# Nanobody design against phospholipase A2

The target was a phospholipase A2 from Bifurcata, a member of an enzyme family that hydrolyses phospholipids. The site combined helical surfaces with neighbouring loops and the C-terminal tail. The binder was a 114-residue nanobody (VHH), numbered sequentially rather than by an antibody scheme.

Target sequence: MKIHWGLMVLLIYGVLKADGSLLEFGHMIRKLTGKTAFPYYTSYGCYCGLGGKGQPRDATDSCCFAHDCCYGKLKDCHTKTERYNYTIEGGNVTCGNGSQCETQICECDKTAAVCFRDNLDSYNKKYIFYPDTHCTEKTMPC

Starting binder: QVQLVESGGGLVQAEGSLRLSCLVSGDTFSLFLMGWYRQAPGKQREFVARIFFNGITKYADSVRGRFTISKDNSKKTLYLQMGSLQPEDTAVYYCRLLYNSDYWGQGTQVTVSS

The predicted pose of the binder on its target:
């Protein structure tokens, strides 16, 4: 790369504003909770991250279960890769204009990030990197 | 659609007691993670108590020993028994249900006079 400082600023700005729904969600999580999505929310409990069985371990994990259900309602959307517009000011997330999919994905992500913030009081580090073999209860339906 | 109706708020003297109720209509009650939150004027909404579907409870430190959260699955009702009330417990109290979505009630006012 031949442009050092200016390109780094543009890349950082792009990550903060609108590159892929997972990056946008990660930014919301960091801004609202003070925790980075990886590792604090990408491998937490039974439903945060790649897992999806059993019963949620706690309130934070329940946020993830609800988020999975929210994405599940958007069957005609590419929920993990569709970009959307949003802003964060003073701890408030506002979803911007876009397609119906983009707006609905943003609302799912906003609701989950707010839910994580609201349940920081019971966040427990013992659920980071939680083995899915401990998620043995009957899987809850959406 | 899930709907929540809070009741039981009102004016009470310090050291008094109140019981809040949250009647839930709609789908499956027993699958919700349920809780109570409160918001005093000019303050952010804060956690009060939570009951998980396996019956495990958690309380804010400020209410531990004074408040008791419970539920009755047959009546589809969440309760908050509030004892030893103090003026600083004055707030709007909200029922919150989390399952496939995040549901909040409209709130019920609790005012504790000295």
């Amino acid at each position: 790369m031949k442009i050092h400082w200016g390109l780094m600023v543009l890349l950082i700005y792009g990550v903060l504003k609108a590159d892929g729904s997972l990056l946008e969600f990660g930014h919301m999580i960091r801004k609202l909770t003070g925790k980075t999505a990886f590792p604090y929310y990408t491998s937490y409990g039974c439903y945060c991250g790649l897992g999806g069985k059993g019963q949620p371990r706690d309130a934070t994990d329940s946020c993830c279960f609800a988020h999975d259900c929210c994405y599940g309602k958007l069957k005609d959307c590419h929920t993990k890769t569709e970009r959307y517009n949003y802003t964060i000011e003073g701890g408030n997330v506002t979803c911007g204009n876009g397609s119906q999919c983009e707006t609905q994905i943003c609302e799912c992500d906003k609701t989950a990030a707010v839910c994580f913030r609201d349940n920081l009081d019971s966040y427990n580090k013992k659920y980071i990197f939680y083995p899915d073999t401990h998620c043995t209860e009957k899987t809850m339906p959406c | 659609q899930v709907q929540l109706v809070e009741s039981g708020g009102g004016l009470v003297q310090a050291e008094g007691s109140l019981r809040l109720s949250c009647l839930v209509s709609g789908d499956t009650f027993s699958l919700f993670l349920m809780g109570w939150y409160r918001q005093a004027p000019g303050k952010q909404r804060e956690f009060v108590a939570r009951i998980f579907f396996n019956g495990i409870t958690k309380y804010a430190d400020s209410v531990r020993g004074r408040f008791t959260i419970s539920k009755d699955n047959s009546k589809k009702t969440l309760y908050l028994q509030m004892g030893s009330l103090q003026p600083e417990d004055t707030a709007v109290y909200y029922c919150r249900l989390l399952y496939n979505s995040d549901y909040w009630g409209q709130g019920t006012q609790v005012t504790v006079s000295s």

All structures and binding outcomes here were computed, not measured.

At the start, the binder's CDR2 met the target's Q55–A59 stretch and the polar patch at N119, D121 and S122. CDR3 reached target D118, the helical face from S62 to C69 and the M140–C142 tail, while CDR1 touched target A59. Each trial edited the baseline, meaning the best design up to that point, and was compared with it.

## Trial 1: R50E

The R50E mutant was predicted to bind far less avidly than the baseline. In CDR2, R50 had rested against target A59, hydrogen-bonded to N119 and S122, and formed a salt bridge with D121. The variant had no reliable pose, plausibly because glutamate put a negative charge beside that aspartate.

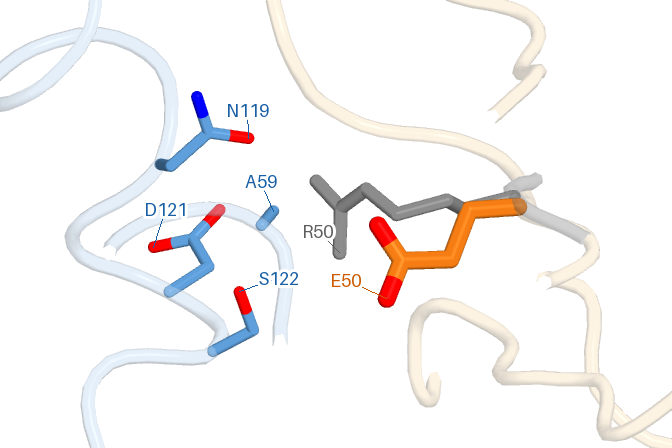
R50E (old side chain gray, new orange) with target A59, N119, D121 and S122 (blue). The close-ups each come from a single predicted structure, whose polar contacts are dashed; the text follows the consensus of the predictions, so the two can differ.

## Trial 2: F29Y, F32Q, F52V

Modeling suggested that, upon F29Y, F32Q and F52V, the binder gained affinity. Neither CDR1 phenylalanine had made steady contact, whereas Y29 lay against target P141 and Q32 against P56 and F65. In CDR2, position 52 traded target P56, R57 and D58 for A59.

The pose shifted. Binder K58 gained a salt bridge to target D121, and Y99 gained packing and a hydrogen bond with target C142. Binder L33 lost target A59, and L98 lost target S62 and C63. No single edit could be credited, and all three entered the baseline.

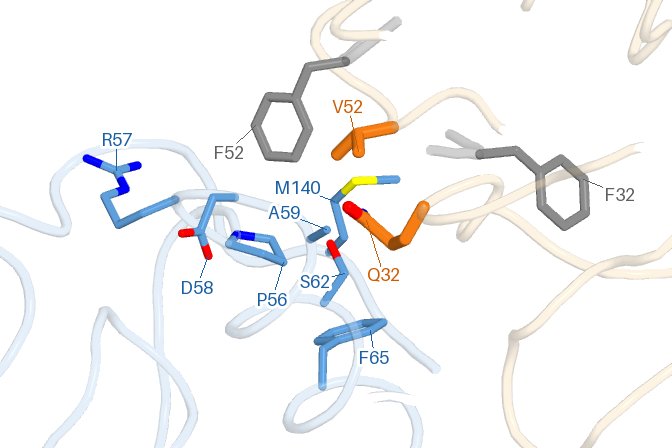
F52V and F32Q with target P56, R57, D58, A59, S62, F65 and M140.

## Trial 3: V52Y

In the V52Y variant, the predicted hold on the target was far weaker. Valine had fitted against target A59, but tyrosine yielded no dependable pose. A large ring probably suited this spot poorly in the shifted arrangement.

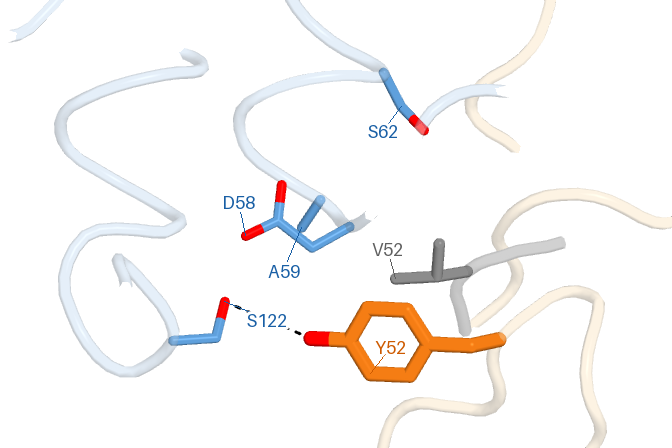
V52Y with target D58, A59, S62 and S122.

## Trial 4: Q32F

For the Q32F variant, predicted binding deteriorated. The restored phenylalanine kept target F65 but exchanged P56 for M140. Glutamine, flexible and polar at its tip, may have spanned P56 and F65 more comfortably.

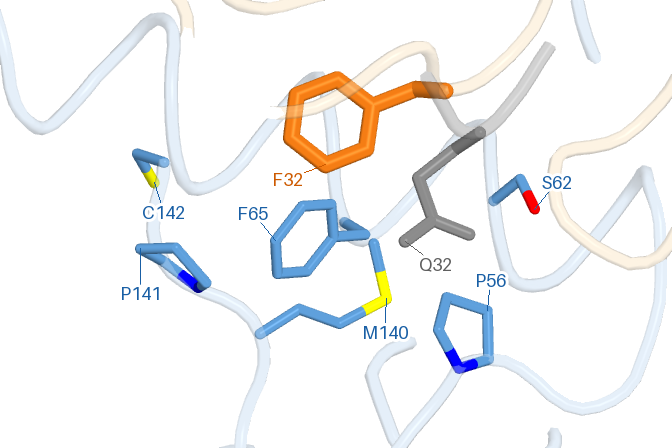
Q32F with target P56, S62, F65, M140, P141 and C142.

## Trial 5: Q32N, R50Y, L98F

The short version for Q32N, R50Y and L98F: likely far worse binding. Q32 had contacted target P56 and F65, R50 had bonded to target N119 and D121, and CDR3's L98 had sat against target A66 and C115. No trustworthy pose emerged. Removing R50's charge was one plausible cause, but the edits could not be separated.

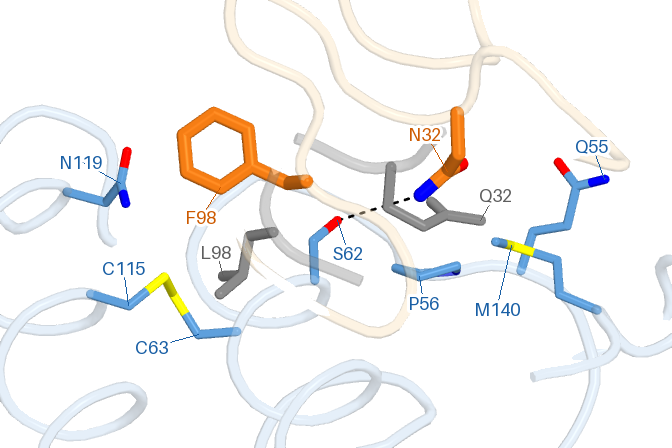
Q32N and L98F with target Q55, P56, S62, C63, C115, N119 and M140.

## Trial 6: K58L

The K58L mutant was expected to bind far less avidly than the baseline. The CDR2 lysine had lain against target D121 and formed a salt bridge with it, while leucine left the pose uncertain. A branched hydrocarbon was presumably a poor neighbour for this acidic patch.

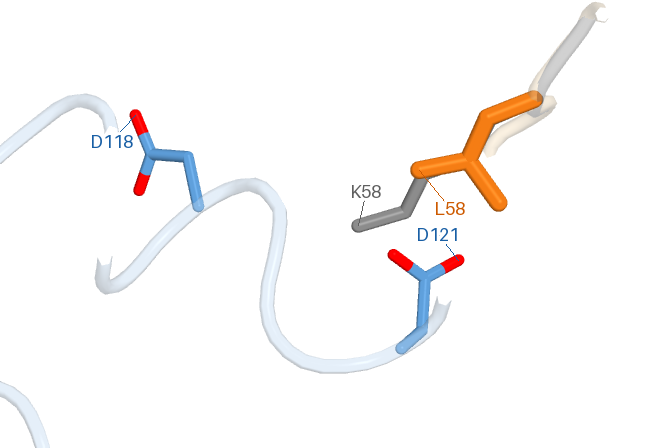
K58L, laid onto the baseline pose, with target D118 and D121.

## Trial 7: D102H

Modeling suggested that, upon D102H, the binder lost much of its affinity. D102 in CDR3 had only grazed target T111, yet the variant could not be placed with confidence. So light a contact did not explain the loss.

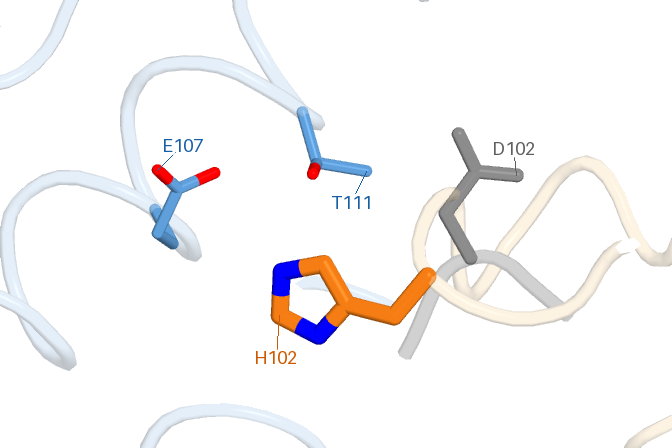
D102H, laid onto the baseline pose, with target E107 and T111.

## Trial 8: V52R, F53Y, L98V

In the variant with V52R, F53Y and L98V, the modelled hold was far weaker. V52 had met target A59, CDR2's F53 had covered target Q55 and P56, and L98 had met target A66 and C115. No convincing pose remained. Extra bulk at position 52 may have contributed, as with tyrosine, though this trial did not isolate it.

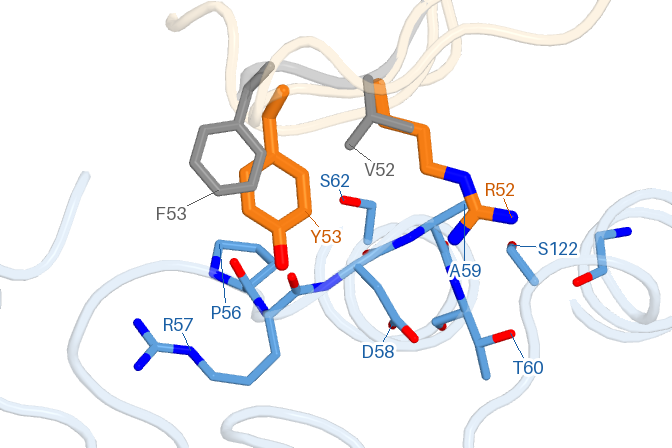
V52R and F53Y, laid onto the baseline pose, with target P56, R57, D58, A59, T60, S62, N119 and S122.

## Trial 9: N54D

For the N54D variant, predicted binding deteriorated sharply. N54 in CDR2 had brushed target R57, but aspartate made no lasting contact, despite its complementary charge. The pose moved, and binder Q32 lost target F65. Binder Y99 left target C142 for F65, M140 and a hydrogen bond to the P141 backbone. The contacts did not reveal what drove the shift.

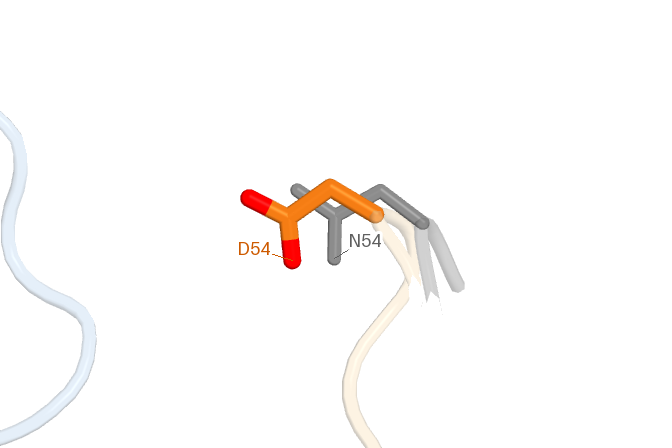
N54D, with the old binder laid onto the new pose and no target residue close enough to draw.

## Trial 10: S30K, F53W, Y99V

The short version for S30K, F53W and Y99V: likely worse binding. CDR1's S30 had skimmed target F65, M140 and P141, whereas K30 settled against M140. W53 kept target Q55 and P56. In CDR3, V99 only brushed target A66, C69 and C142, losing tyrosine's packing and hydrogen bond with C142. That loss was a plausible cause, although untested alone.

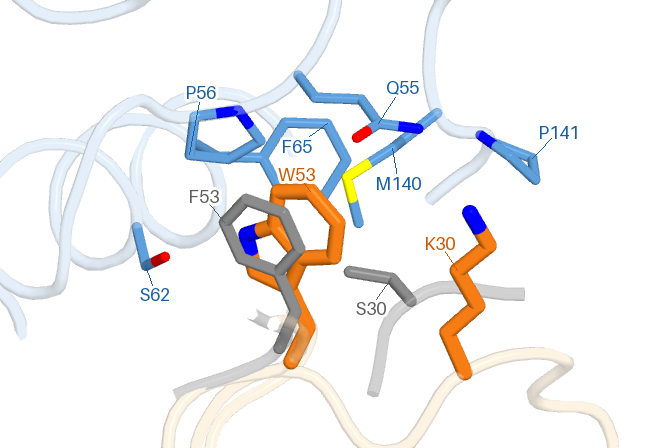
F53W and S30K with target Q55, P56, S62, F65, M140 and P141.

## Trial 11: L33F

The L33F mutant was predicted to bind about as avidly as the baseline. CDR1's leucine had lightly touched target A59, C115 and N119, while phenylalanine pressed against S62 and C115. The ring apparently fitted without adding a net benefit, and L33 stayed.

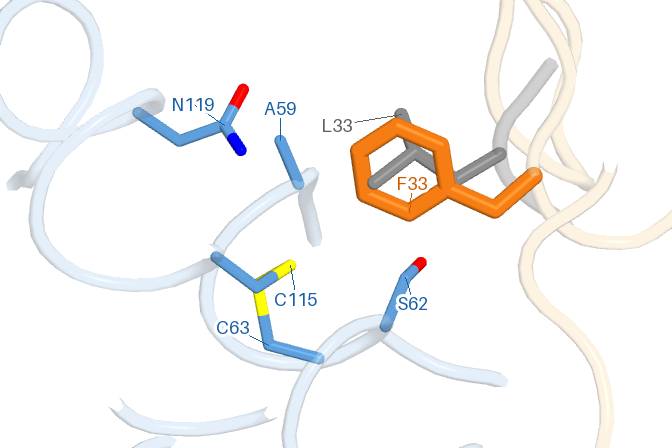
L33F with target A59, S62, C63, C115 and N119.

## Trial 12: Q32N, V52F, K58H

Modeling suggested that, upon Q32N, V52F and K58H, the binder lost affinity. N32 kept target F65 but swapped P56 for M140, and F52 added target D58 to A59. H58 scarcely reached target D121 and made no salt bridge. Binder N100 also lost its backbone hydrogen bond to target K73. Any of these changes could have contributed.

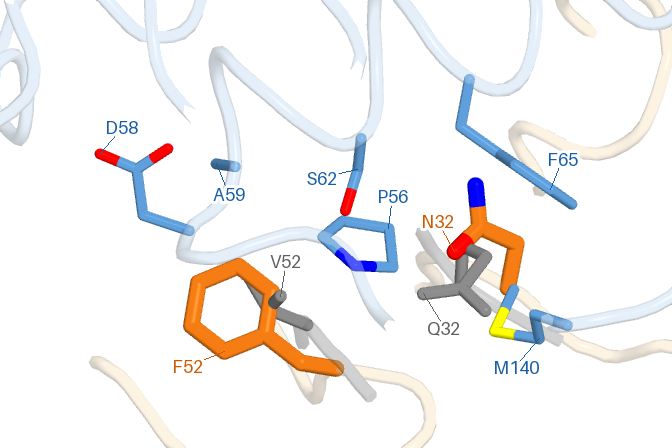
Q32N and V52F with target P56, D58, A59, S62, F65 and M140.

## Trial 13: Y29L, Q32F, V52F

In the variant with Y29L, Q32F and V52F, the computed hold was far weaker. L29 kept target P141, F32 added target M140, and F52 spread across target R57, D58, A59 and S62. Binder Y99 gained target F65 and moved its hydrogen bond from C142 to P141, while binder N100 exchanged target K73 for C142. The broader packing may have come at the expense of CDR3's fit.

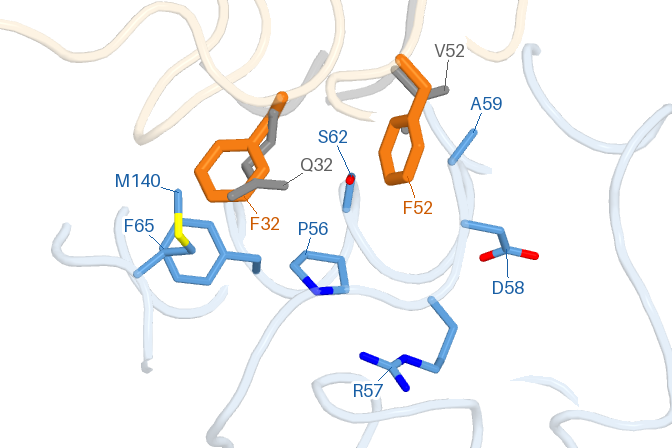
Q32F and V52F with target P56, R57, D58, A59, S62, F65 and M140.

## Trial 14: D102Q

For the D102Q variant, predicted binding deteriorated greatly. As with histidine, replacing an aspartate that hardly touched target T111 left no credible pose. D102 may have helped shape CDR3, but the target contacts offered no explanation.

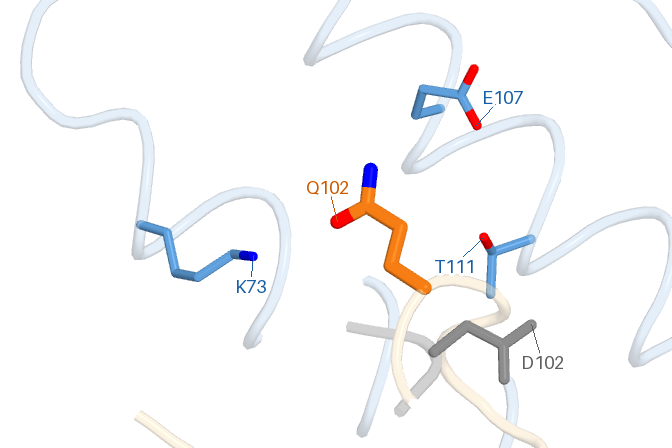
D102Q, laid onto the baseline pose, with target K73, E107 and T111.

## Trial 15: Q32F, V52F, K58H

The short version for Q32F, V52F and K58H: likely far worse binding. The replaced residues had met target P56 and F65, A59, and D121, respectively, and the new pose was unresolved. This variant differed from trial 12 only at position 32, suggesting that phenylalanine suited this combination less than asparagine did.

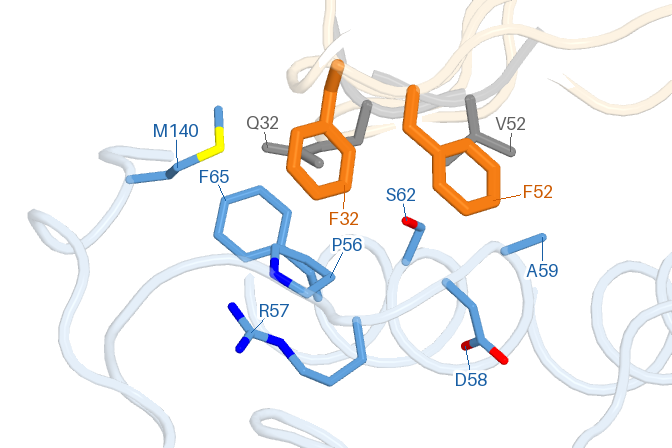
Q32F and V52F with target P56, R57, D58, A59, S62, F65 and M140.

## Trial 16: L98T

The L98T mutant was predicted to bind far more avidly than the baseline. Threonine kept target C115 and gave up A66. Elsewhere, binder L33, R50 and V52 gained packing with target S62, N119 and D58, respectively. Binder K58 lost its salt bridge to target D121, so that bond was apparently dispensable here. The smaller, polar side chain may have let the loops settle closer to the target. L98T joined the baseline.

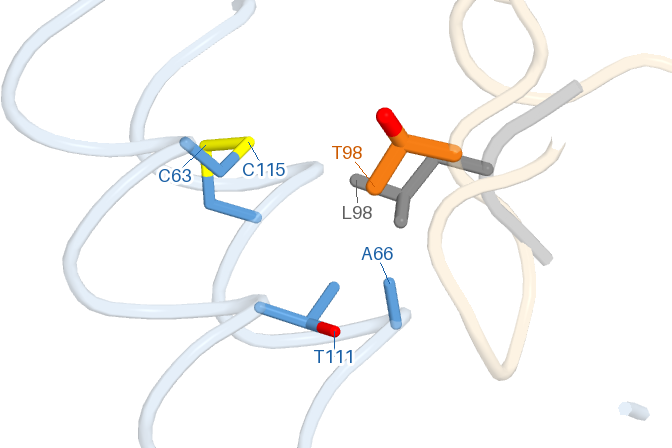
L98T with target C63, A66, T111 and C115.

## Trial 17: D102E

Modeling suggested that, upon D102E, the binder lost a great deal of affinity. Glutamate grazed target T111 just as aspartate had, but binder R50 lost its hydrogen bond to target S122. Because the charge was preserved, aspartate's short length or geometry seemed to matter, perhaps indirectly.

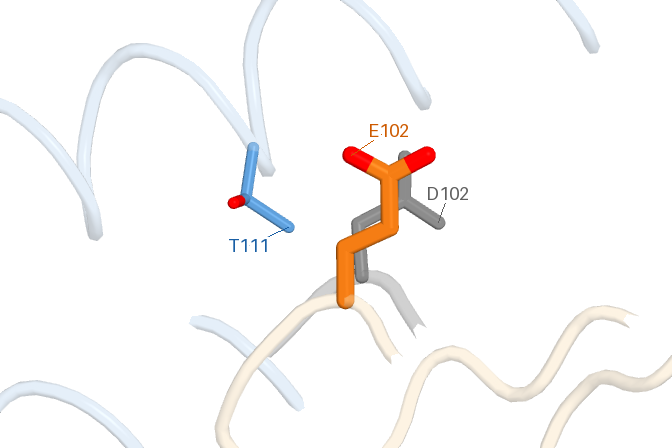
D102E with target T111.

## Trial 18: V52F

In the V52F variant, the predicted hold was far weaker. Valine had nestled against target D58 and A59, and phenylalanine gave no secure pose. Although the starting design had accommodated F52, this single edit suggested that the later arrangement needed a compact residue.

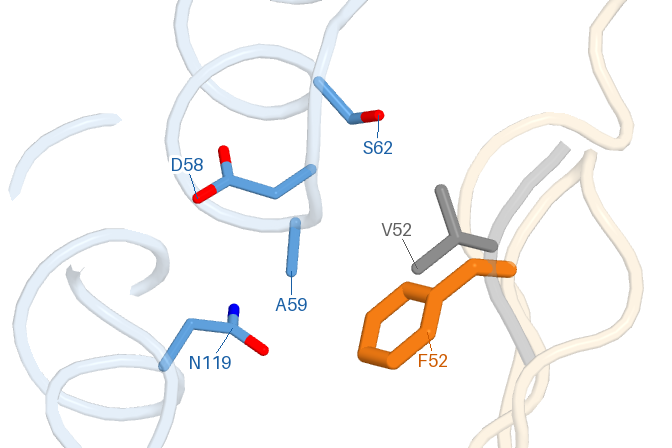
V52F with target D58, A59, S62 and N119.

## The final design and what the target wanted

The best design came from trial 16 and carried F29Y, F32Q, F52V and L98T. It was predicted to bind far better than the start, with a confidently modelled interface.

Final binder: QVQLVESGGGLVQAEGSLRLSCLVSGDTYSLQLMGWYRQAPGKQREFVARIVFNGITKYADSVRGRFTISKDNSKKTLYLQMGSLQPEDTAVYYCRLTYNSDYWGQGTQVTVSS

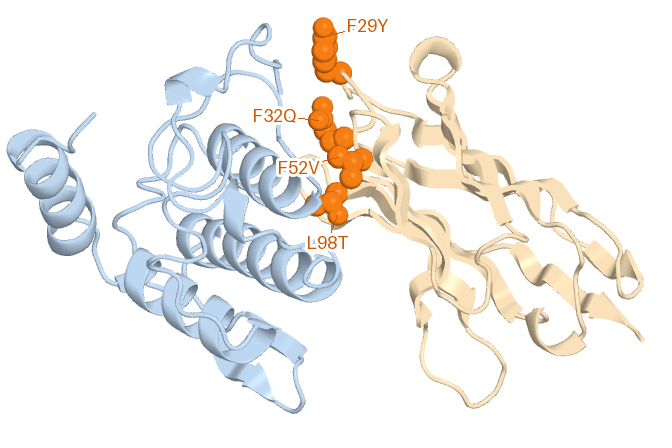
The final complex, with the target pale blue, the binder pale orange and side chains differing from the start as orange spheres.

The predictions favored positive binder residues facing the target's acidic patch. R50 bridged to target D121 and hydrogen-bonded to N119 and S122, with K58 also beside D121. R96, never edited, paired with target D118.

Against the helices, they favored compact side chains: binder V52 by target D58 and A59, and T98 by target C115. At binder position 32, glutamine was preferred to phenylalanine beside target F65, while position 33 accepted leucine or phenylalanine.

Binder aromatics lined the target's loops, with Y29 on P141, F53 on Q55 and M140, and Y99 on C142, although none was tested alone. Binder N100, also unedited, held target C69 and K73.

The predictions argued against an acid at binder position 50, leucine at 58, aromatic bulk at 52 in the later designs, and aspartate at 54. Every tested replacement of binder D102 was also strongly disfavored, so even a residue that hardly met the target was worth keeping.